# Substitutions in an antibody Fv against a Streptomyces SseB domain

An aspartate, set in a loop between a leucine and a pair of aromatic residues, marks this site on the SseB protein N-terminal domain-containing protein from Streptomyces. The starting antibody Fv meets it with heavy-chain histidines, while CDR-H2 lies across a nearby hydrophobic patch. All structures and binding changes described here are computed predictions, not measurements.

Target: MSGGTAADGRVDHVRDEAAAMVGEFRRRLVLVPLHDGGLMSAELGGLRWIYAFTSQEALAAFARGRGVGGDWEFRTLYGARLLDEVIPSLDFWCGVALDVGSEGGELLPPVRGIVPERAAVEAAMGEPATGSAAVVPGEGAEA

Starting Fv: VH: QVQLVQSGAEVKKPGASVKVSCKASGYTFTRSHTHWVRQAPGQGLEWMGYILPILDVAKYNEKFKGKATMTSDTSASTAYMELSSLRSDDTAVYYCARGDKMEGTRFYWGQGTTVTVSS VL: DIVMTQSPSTLSASVGDRVTITCKASQSISNRLAWYQQKPGKAPKLLISDASSLQSGVPSRFSGSGSGTEFTLTISSLQPDDFATYFCQQYHSPEWTFGQGTKLEIK

The two are predicted to dock like this:
Amino acid sequence: MSGGTAADGRVDHVRDEAAAMVGEFRRRLVLVPLHDGGLMSAELGGLRWIYAFTSQEALAAFARGRGVGGDWEFRTLYGARLLDEVIPSLDFWCGVALDVGSEGGELLPPVRGIVPERAAVEAAMGEPATGSAAVVPGEGAEA
Amino acid sequence: QVQLVQSGAEVKKPGASVKVSCKASGYTFTRSHTHWVRQAPGQGLEWMGYILPILDVAKYNEKFKGKATMTSDTSASTAYMELSSLRSDDTAVYYCARGDKMEGTRFYWGQGTTVTVSS
Amino acid sequence: DIVMTQSPSTLSASVGDRVTITCKASQSISNRLAWYQQKPGKAPKLLISDASSLQSGVPSRFSGSGSGTEFTLTISSLQPDDFATYFCQQYHSPEWTFGQGTKLEIK
């Protein structure tokens, strides 16, 4: 690892790439699938993650991987609306799991720079509660 | 400042229906879950479901599917919960509630609406 | 569903006693647990959120602890106003679930 200047430059580069990816996401229409009337989500690392897809093809691939055929209910909205309006409206802390099961899938955590301050976990809590938590499979698959 | 005000008590006969209202103020109604919770006499709290108007989404506890219908009127900042085909065991207090995670998690409850179903 | 199991169901105590009520979750809920006090004919009153965060206006004799699957509500010195029913609630999932309640009665 090079000196502090090079390490600082690498951190800045990573932040710039993350900001650009978030900016691109915000300008795109995404599909947000529903399960049993509610938002489809999964629990990972003590947080919930709402699924979102950049195309019907990506959603269809995800659906096939889960073995669920037939009509799949979803909502369509811009990524910016999902981050700025929907996520803050939820009464639980939540990020976005984008294009799960496709190459280029991403996680958009509920942190400063991605979601508004009021929805960012580091602004409100300092750190997530951890206890003896383990990744609990299944809820996102059913939702 | 956040306030949820529910419609008044109802007395109904079996087989009728009832529609309980929950008027919200002090926050942006369309950008918030509104939950419904029931409490039968002498019993605990039982989650019935929520509505999220910004996405036109309603999620029901399986127990209440076919019994309860949750809707909203965004222009009036009001959530509704309708119970159909009332039976005596639908007698309960029905609460609306809102969660908020700004500056720590908080929950706000309506005052409750007593629905009594008797012959 | 995340099942919340509360104990005891009924607790008899005297003014000045230290009392503890427990709530267990069927799976990890991190710190996403709230405690409520409810008196007859009233809506639930929020006491504690996020397992240990005391709500404004709630006396400091109330405290909460725990994370993951096991949580406690403690009243350090019981006062006459504290005789009521207490509930825990998980909100780790958008599908809320509640403990069955603990009735705190005067001995």
């Amino acid at each position: 690892m090079s000196g502090g200047t090079a390490a600082d430059g690498r951190v800045d580069h990573v932040r710039d790439e993350a900001a650009a990816m978030v900016g691109e996401f915000r300008r795109r229409l995404v599909l947000v699938p529903l399960h049993d009337g509610g938002l489809m989500s999964a629990e990972l690392g003590g947080l919930r993650w709402i699924y979102a897809f950049t195309s019907q093809e990506a959603l269809a691939a995800f659906a096939r991987g889960r073995g669920v055929g037939g009509d799949w209910e979803f909502r369509t909205l811009y990524g910016a609306r999902l981050l700025d309006e929907v996520i803050p409206s939820l009464d639980f802390w939540c990020g976005v799991a984008l294009d799960v099961g496709s190459e280029g899938g991403e996680l958009l955590p509920p942190v400063r720079g991605i979601v508004p301050e009021r929805a960012a976990v580091e602004a409100a809590m300092g750190e997530p509660a951890t206890g003896s938590a383990a990744v609990v499979p299944g809820e996102g698959a059913e939702a | 400042q956040v306030q949820l005000v529910q419609s008044g008590a109802e007395v109904k006969k079996p087989g009728a229906s009832v529609k309980v209202s929950c008027k919200a103020s002090g926050y942006t109604f369309t950008r918030s879950h509104t939950h419904w919770v029931r409490q039968a006499p002498g019993q605990g709290l039982e989650w019935m479901g929520y509505i999220l108007p910004i996405l036109d989404v309603a999620k029901y506890n399986e127990k209440f599917k076919g019994k309860a219908t949750m809707t909203s009127d965004t222009s009036a900042s009001t959530a509704y919960m309708e119970l159909s085909s009332l039976r005596s065991d639908d007698t309960a207090v029905y609460y609306c509630a809102r969660g908020d995670k700004m500056e720590g998690t908080r929950f706000y409850w309506g005052q409750g609406t007593t629905v009594t179903v008797s012959s | 569903d995340i099942v919340m199991t509360q104990s005891p169901s009924t607790l008899s105590a005297s003014v000045g006693d230290r009392v503890t009520i427990t709530c267990k979750a069927s799976q990890s809920i991190s710190n996403r647990l709230a405690w409520y006090q409810q008196k007859p004919g009233k809506a639930p009153k929020l006491l504690i959120s996020d397992a240990s965060s005391l709500q404004s206006g709630v006396p400091s004799r109330f405290s909460g602890s725990g994370s993951g699957t096991e949580f406690t509500l403690t009243i350090s010195s019981l006062q006459p106003d504290d005789f009521a029913t207490y509930f825990c609630q998980q909100y780790h999932s958008p599908e809320w679930t509640f403990g069955q309640g603990t009735k705190l009665e005067i001995k």

Binder residues carry the prefix H: for the heavy chain or L: for the light chain, and target residues have no prefix. Numbering is sequential along each chain. Each variant is built on, and compared with, the baseline, meaning the best design so far.

## H:R31Y

H:Arg31 in CDR-H1 forms a salt bridge with Glu85 and lies near the like-charged Arg118. With tyrosine in its place, the Fv is predicted to bind far worse. No reliable pose emerges. Tyrosine cannot keep the salt bridge, but its rigid ring may be the greater difficulty.

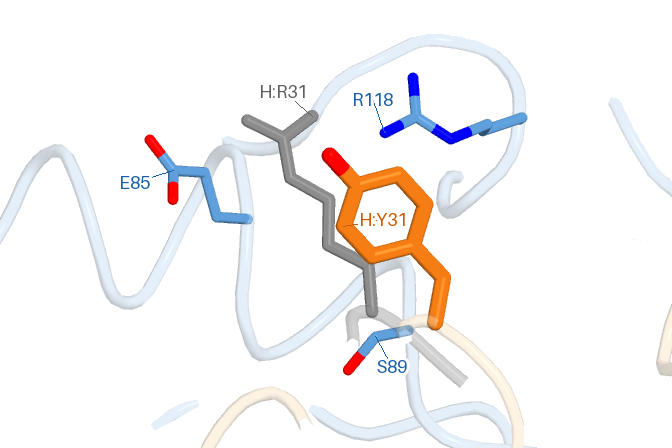
H:R31Y near Glu85, Ser89 and Arg118, with the old side chain gray, the new one orange and target residues blue. These views use one predicted model apiece and draw its polar contacts as dashes; the text follows the consensus of the predictions, so the two can differ.

## H:I54L and L:R32V

H:Ile54 in CDR-H2 rests against Glu85 and Val86, and L:Arg32 in CDR-L1 against Trp93. Relative to the baseline, substituting leucine and valine greatly weakens the predicted association. The complex cannot be placed with confidence. Altered branching at H:54 may fit the helix poorly, although either substitution could be responsible.

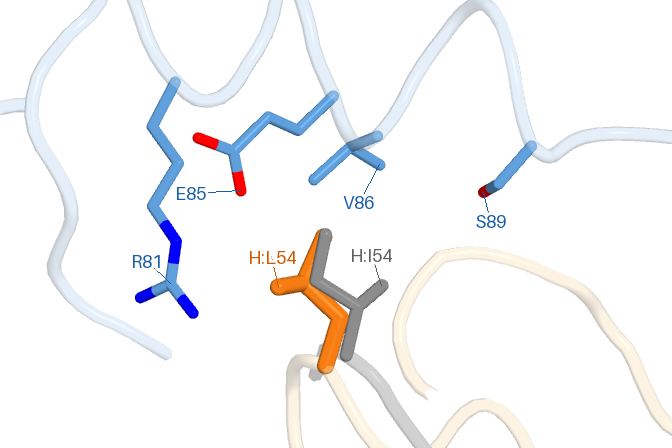
H:I54L beside Arg81, Glu85, Val86 and Ser89.

## H:I54N and H:K101W

Asparagine replaces H:Ile54 against Glu85 and Val86, and tryptophan replaces H:Lys101 in CDR-H3. The lysine hydrogen-bonds to the backbone of Ile87, Pro88 and Leu90 and contacts Phe92, Trp93 and Ala119. The sequence containing both is expected to bind far more loosely, and it has no dependable pose. An indole is unlikely to mimic an ammonium group among backbone carbonyls, and asparagine gives up nonpolar surface.

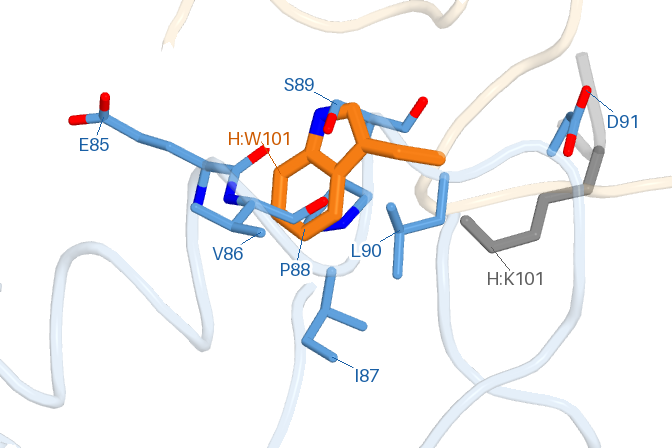
H:K101W laid onto the earlier pose, along the target segment from Glu85 to Asp91.

## L:W96H

L:Trp96 in CDR-L3 only grazes Asp91. Histidine here is predicted to be strongly detrimental to binding, and the pose becomes uncertain. So slight a contact does not explain the loss; the tryptophan may instead support neighbouring binder loops.

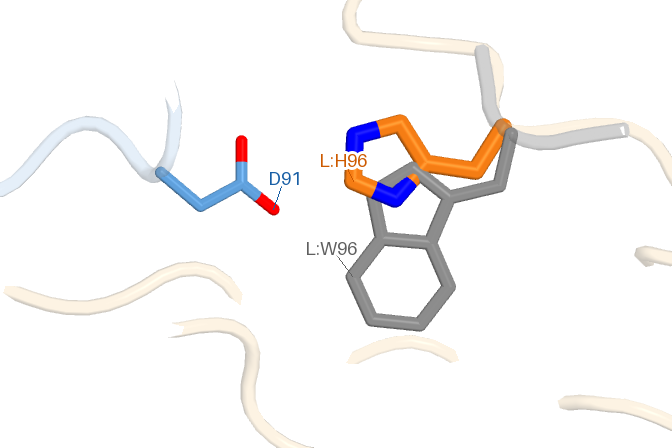
L:W96H near Asp91.

## H:V57I and H:E103P

H:Val57 in CDR-H2 touches Leu34, while H:Glu103 in CDR-H3 has no persistent target contact. With isoleucine and proline in place, modelled binding is far better, and this variant becomes the baseline.

H:Ile57 stays against Leu34, and H:Pro103 makes no steady contact. Elsewhere, H:Lys59 gains Gly37, H:Arg31 is no longer close to Arg118, and H:Met102 loses its contact with that arginine. Fuller hydrophobic packing and a stiffer CDR-H3 are both plausible causes, and their contributions cannot be separated.

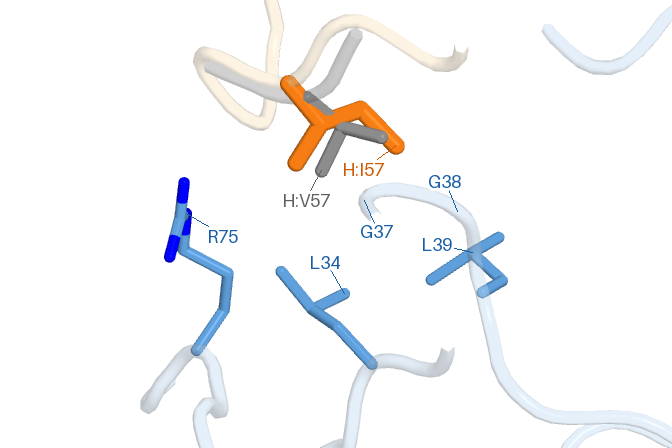
H:V57I among Leu34, Gly37, Gly38, Leu39 and Arg75.

## L:R32K

In the new baseline, L:Arg32 no longer touches the target consistently. Replacing it with lysine strengthens the predicted association, and the substitution is carried forward. Lysine keeps the charge and also lacks a steady contact, while H:Leu55 gains packing against Arg75. The benefit appears to be indirect.

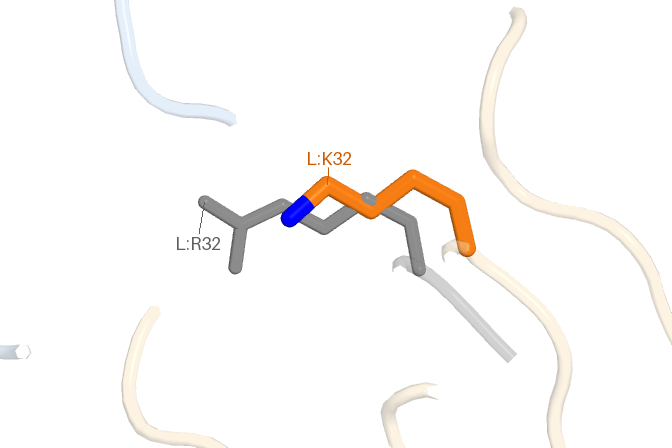
L:R32K, with no target residue close enough to be drawn.

## H:I54V and H:I57E

H:Ile54 contacts Glu85 and Val86, and H:Ile57 now contacts Leu34 and Arg75. The sequence containing valine and glutamate is computed to bind more loosely.

H:Val54 keeps its partners and adds a backbone hydrogen bond to Arg81, and H:Glu57 forms a salt bridge with Arg75. However, H:Arg31 loses Glu85 and H:Leu55 loses Leu39. The new ion pair may not repay the cost of bringing a carboxylate into a hydrophobic patch.

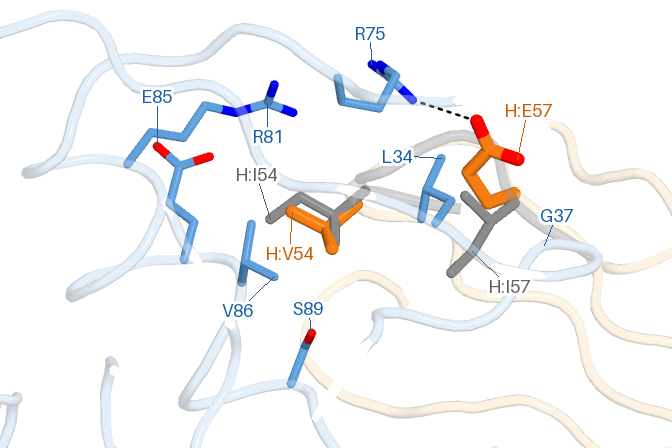
H:I54V and H:I57E with Leu34, Arg75, Arg81, Glu85 and Val86.

## H:I57F and H:K101A

H:Ile57 lies against Leu34 and Arg75, while H:Lys101 bonds to the backbone of Ile87 and Leu90 and runs alongside Asp91, Phe92 and Trp93. Phenylalanine and alanine together are expected to be highly detrimental to binding. No trustworthy pose results. Alanine cannot supply lysine's side-chain hydrogen bonds, and phenylalanine may crowd Leu34.

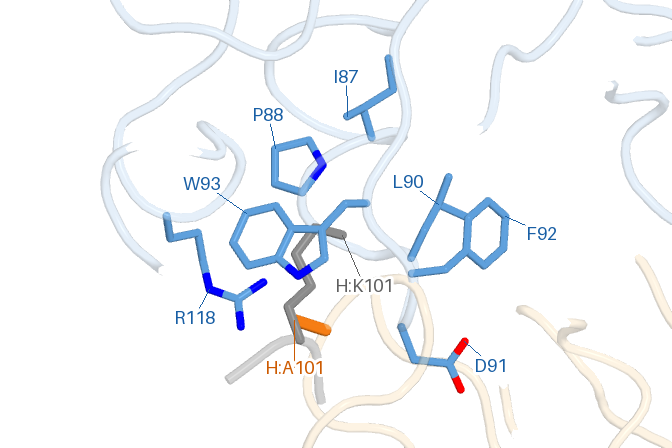
H:K101A laid onto the earlier pose, near Ile87, Leu90, Asp91, Phe92 and Trp93.

## H:S32V and H:A58Q

H:Ser32 in CDR-H1 brushes Ser89, and H:Ala58 in CDR-H2 brushes Gly37. With valine and glutamine in place, the Fv is predicted to bind far worse. Both contacts remain marginal, but H:Ile54 loses Val86 and H:Asp100 loses a salt bridge with Arg118. The larger side chains may disturb their loops, though the local contacts give no clear explanation.

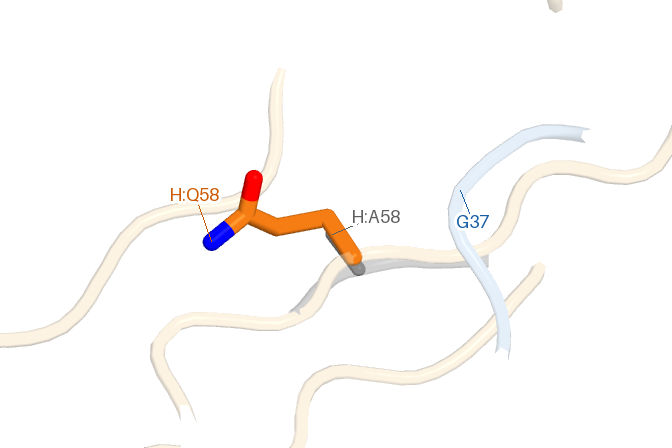
H:A58Q near Gly37, with the old binder laid onto the new pose.

## H:H33N and H:A58T

H:His33 in CDR-H1 sits against Leu90 and Asp91, whereas H:Ala58 scarcely reaches Gly37. Relative to the baseline, asparagine and threonine weaken the modelled association. H:Asn33 hydrogen-bonds to Asp91 but gives up the ring's packing, and H:Thr58 remains peripheral. A polar contact alone may be a poor replacement for covering Leu90.

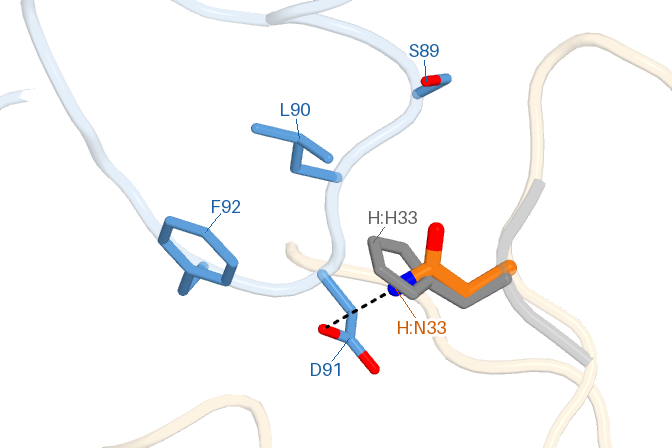
H:H33N beside Ser89, Leu90, Asp91 and Phe92.

## H:F29L and H:S32H

Within CDR-H1, H:Phe29 makes no lasting target contact and H:Ser32 only skims Ser89. The sequence containing leucine and histidine is predicted to bind more tightly and becomes the baseline.

Neither residue gains a contact, and the salt bridge between H:Asp100 and Arg118 disappears, suggesting that it is dispensable. The contacts do not account for the improvement, which may reflect the shape of the loop.

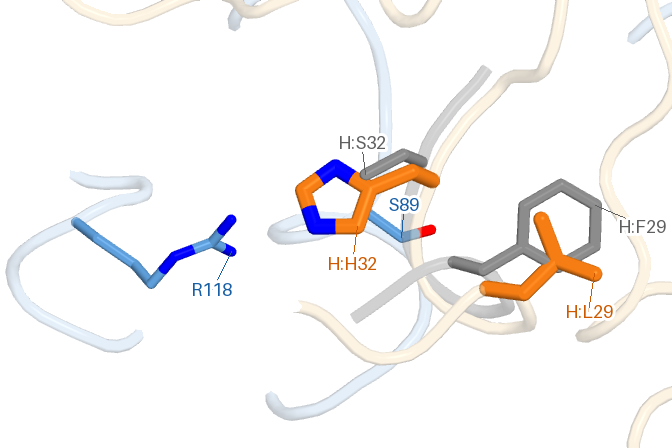
H:F29L and H:S32H with Ser89 and Arg118.

## L:N31D

L:Asn31 in CDR-L1 has no stable contact with the target. Aspartate is predicted to be roughly neutral for binding and is not retained. It too has no steady partner, which probably leaves the added charge little to act on.

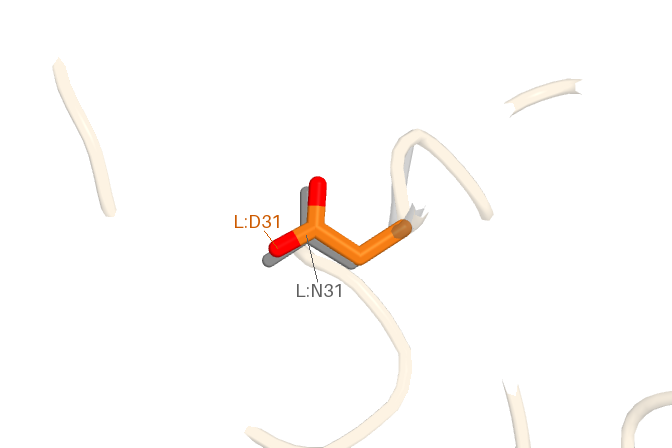
L:N31D, with the old binder laid onto the new pose and no target residue near enough to be drawn.

## H:L52I

H:Leu52 in CDR-H2 lightly touches Ser89 and Leu90. With isoleucine in place, computed binding is worse. H:Ile52 settles against Leu90 and H:Ile57 reaches Leu39, but H:Leu55 loses its packing with Arg75 and Leu77. Branching nearer the backbone may shift the loop, trading more useful contacts for these.

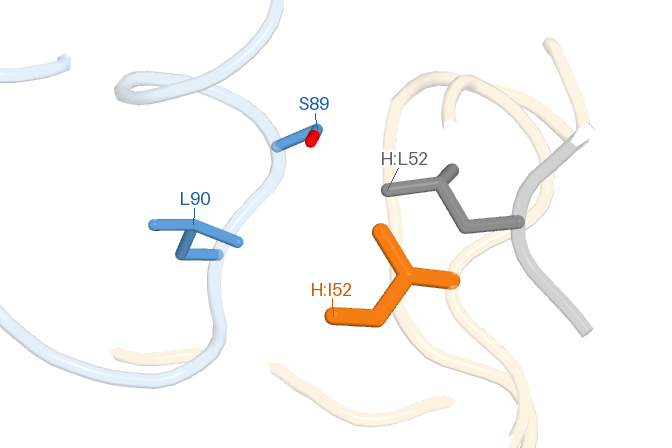
H:L52I beside Ser89 and Leu90.

## H:R31E and H:L55V

H:Arg31 pairs with Glu85, and H:Leu55 in CDR-H2 nestles among Leu39, Arg75, Leu77 and Val86. Glutamate and valine leave the predicted association about the same, so the baseline stands.

H:Glu31 only grazes Pro88 and Ser89. H:Val55 retains Val86 and the backbone hydrogen bond to Arg75. Meanwhile, H:Ile57 gains Gly38 and Leu39, and H:His33 bonds to the Asp91 backbone. These gains may offset the lost packing and salt bridge.

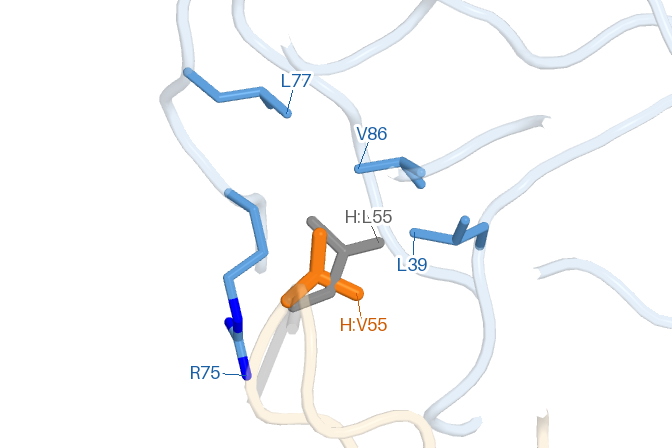
H:L55V among Leu39, Arg75, Leu77 and Val86.

## H:R31F and H:L55F

Phenylalanine replaces both H:Arg31, the partner of Glu85, and H:Leu55 in the hydrophobic patch. This sequence is expected to bind far more loosely.

H:Phe31 lies against Arg81, Glu85 and Val86, and H:Phe55 adds Val32 to the leucine's contacts. Yet the pose shifts: H:His33 loses Leu90 and Asp91, and H:His35 loses its hydrogen bond to Asp91. Accommodating the rings seems to pull the histidines off the aspartate loop.

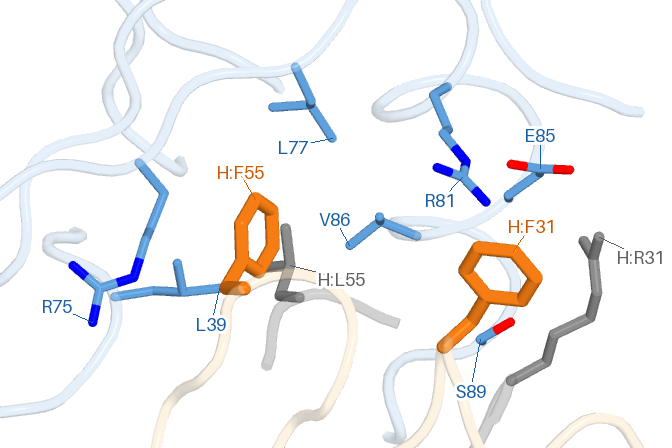
H:R31F and H:L55F with Leu39, Arg75, Leu77, Arg81, Glu85 and Val86.

## H:H32Q and H:P103Y

H:His32 has only a glancing contact with Ser89, and H:Pro103 rests on Ala124 in this baseline. Glutamine and tyrosine are predicted to be strongly detrimental to binding. H:Gln32 stays marginal, H:Tyr103 meets Glu127, and the pose moves. H:Ile57 loses Arg75, and L:His92 exchanges its hydrogen bond to Glu43 for packing. Losing proline's constraint on CDR-H3 may contribute.

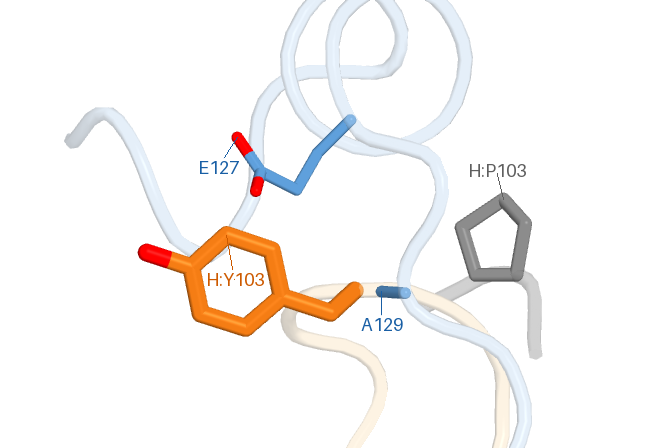
H:P103Y near Glu127 and Ala129, with the old binder laid onto the new pose.

## H:H33N and H:P103R

H:His33 covers Leu90 and Asp91, and H:Pro103 contacts Ala124. Relative to the baseline, asparagine and arginine greatly weaken the computed association. H:Asn33 keeps Asp91 and makes a backbone hydrogen bond with Ser89 but loses Leu90. H:Arg103 merely brushes Ala123, and L:His92 loses its backbone hydrogen bond to Arg48. Reduced packing and a more flexible CDR-H3 may both play a part.

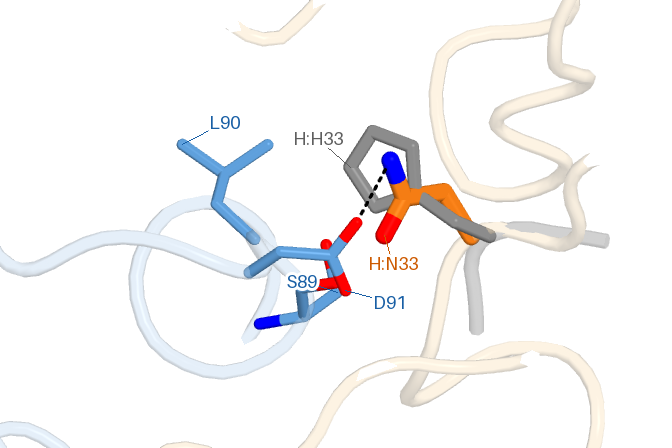
H:H33N beside Ser89, Leu90 and Asp91.

## The resulting design and what the site favors

The best design carries H:F29L, H:S32H, H:V57I, H:E103P and L:R32K. It is predicted to bind far better than the starting Fv, and its interface is modelled with confidence.

Final Fv: VH: QVQLVQSGAEVKKPGASVKVSCKASGYTLTRHHTHWVRQAPGQGLEWMGYILPILDIAKYNEKFKGKATMTSDTSASTAYMELSSLRSDDTAVYYCARGDKMPGTRFYWGQGTTVTVSS VL: DIVMTQSPSTLSASVGDRVTITCKASQSISNKLAWYQQKPGKAPKLLISDASSLQSGVPSRFSGSGSGTEFTLTISSLQPDDFATYFCQQYHSPEWTFGQGTKLEIK

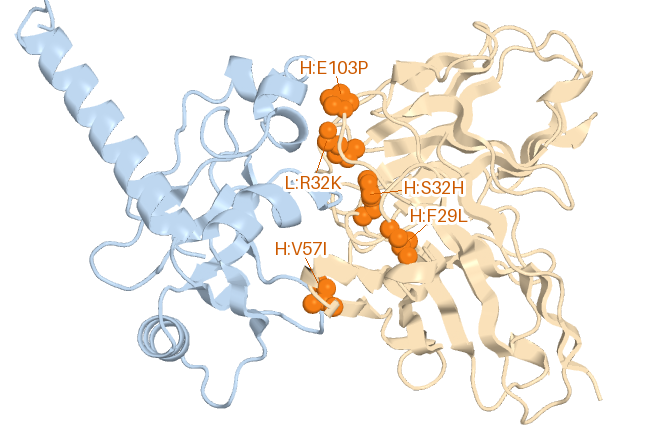
The final complex, with the target pale blue, the binder pale orange and side chains that differ from the start as orange spheres.

The predictions favor a binder that holds the Asp91 loop, with H:His33 against Leu90 and Asp91, H:His35 hydrogen-bonded to Asp91, and H:Lys101 reaching the backbone of Ile87, Pro88 and Leu90. H:Met102 and L:Pro94 cover Trp93 and Phe92, respectively. Alongside, they favor medium-sized aliphatic side chains at H:54, H:55 and H:57 over Leu34, Leu39, Leu77 and Val86, with leucine preferred to isoleucine at H:52.

Polar contacts complete the modelled interface: H:Lys59 and H:Lys65 pair with Asp36, and L:His92 bonds to Glu43. The salt bridge from H:Arg31 to Glu85 appears replaceable, at least together with H:L55V. Residues with little direct contact also matter, since the predictions prefer tryptophan to histidine at L:96 and lysine to arginine at L:32.

The predictions disfavor variants that put aromatic rings at H:31, H:55 or H:57, introduce polar or charged side chains at H:54 or H:57, or replace H:His33, H:Lys101 or H:Pro103. These lessons come mostly from paired substitutions, so individual contributions remain uncertain. Extra packing appears worthwhile only when it leaves the hold on the Asp91 loop intact.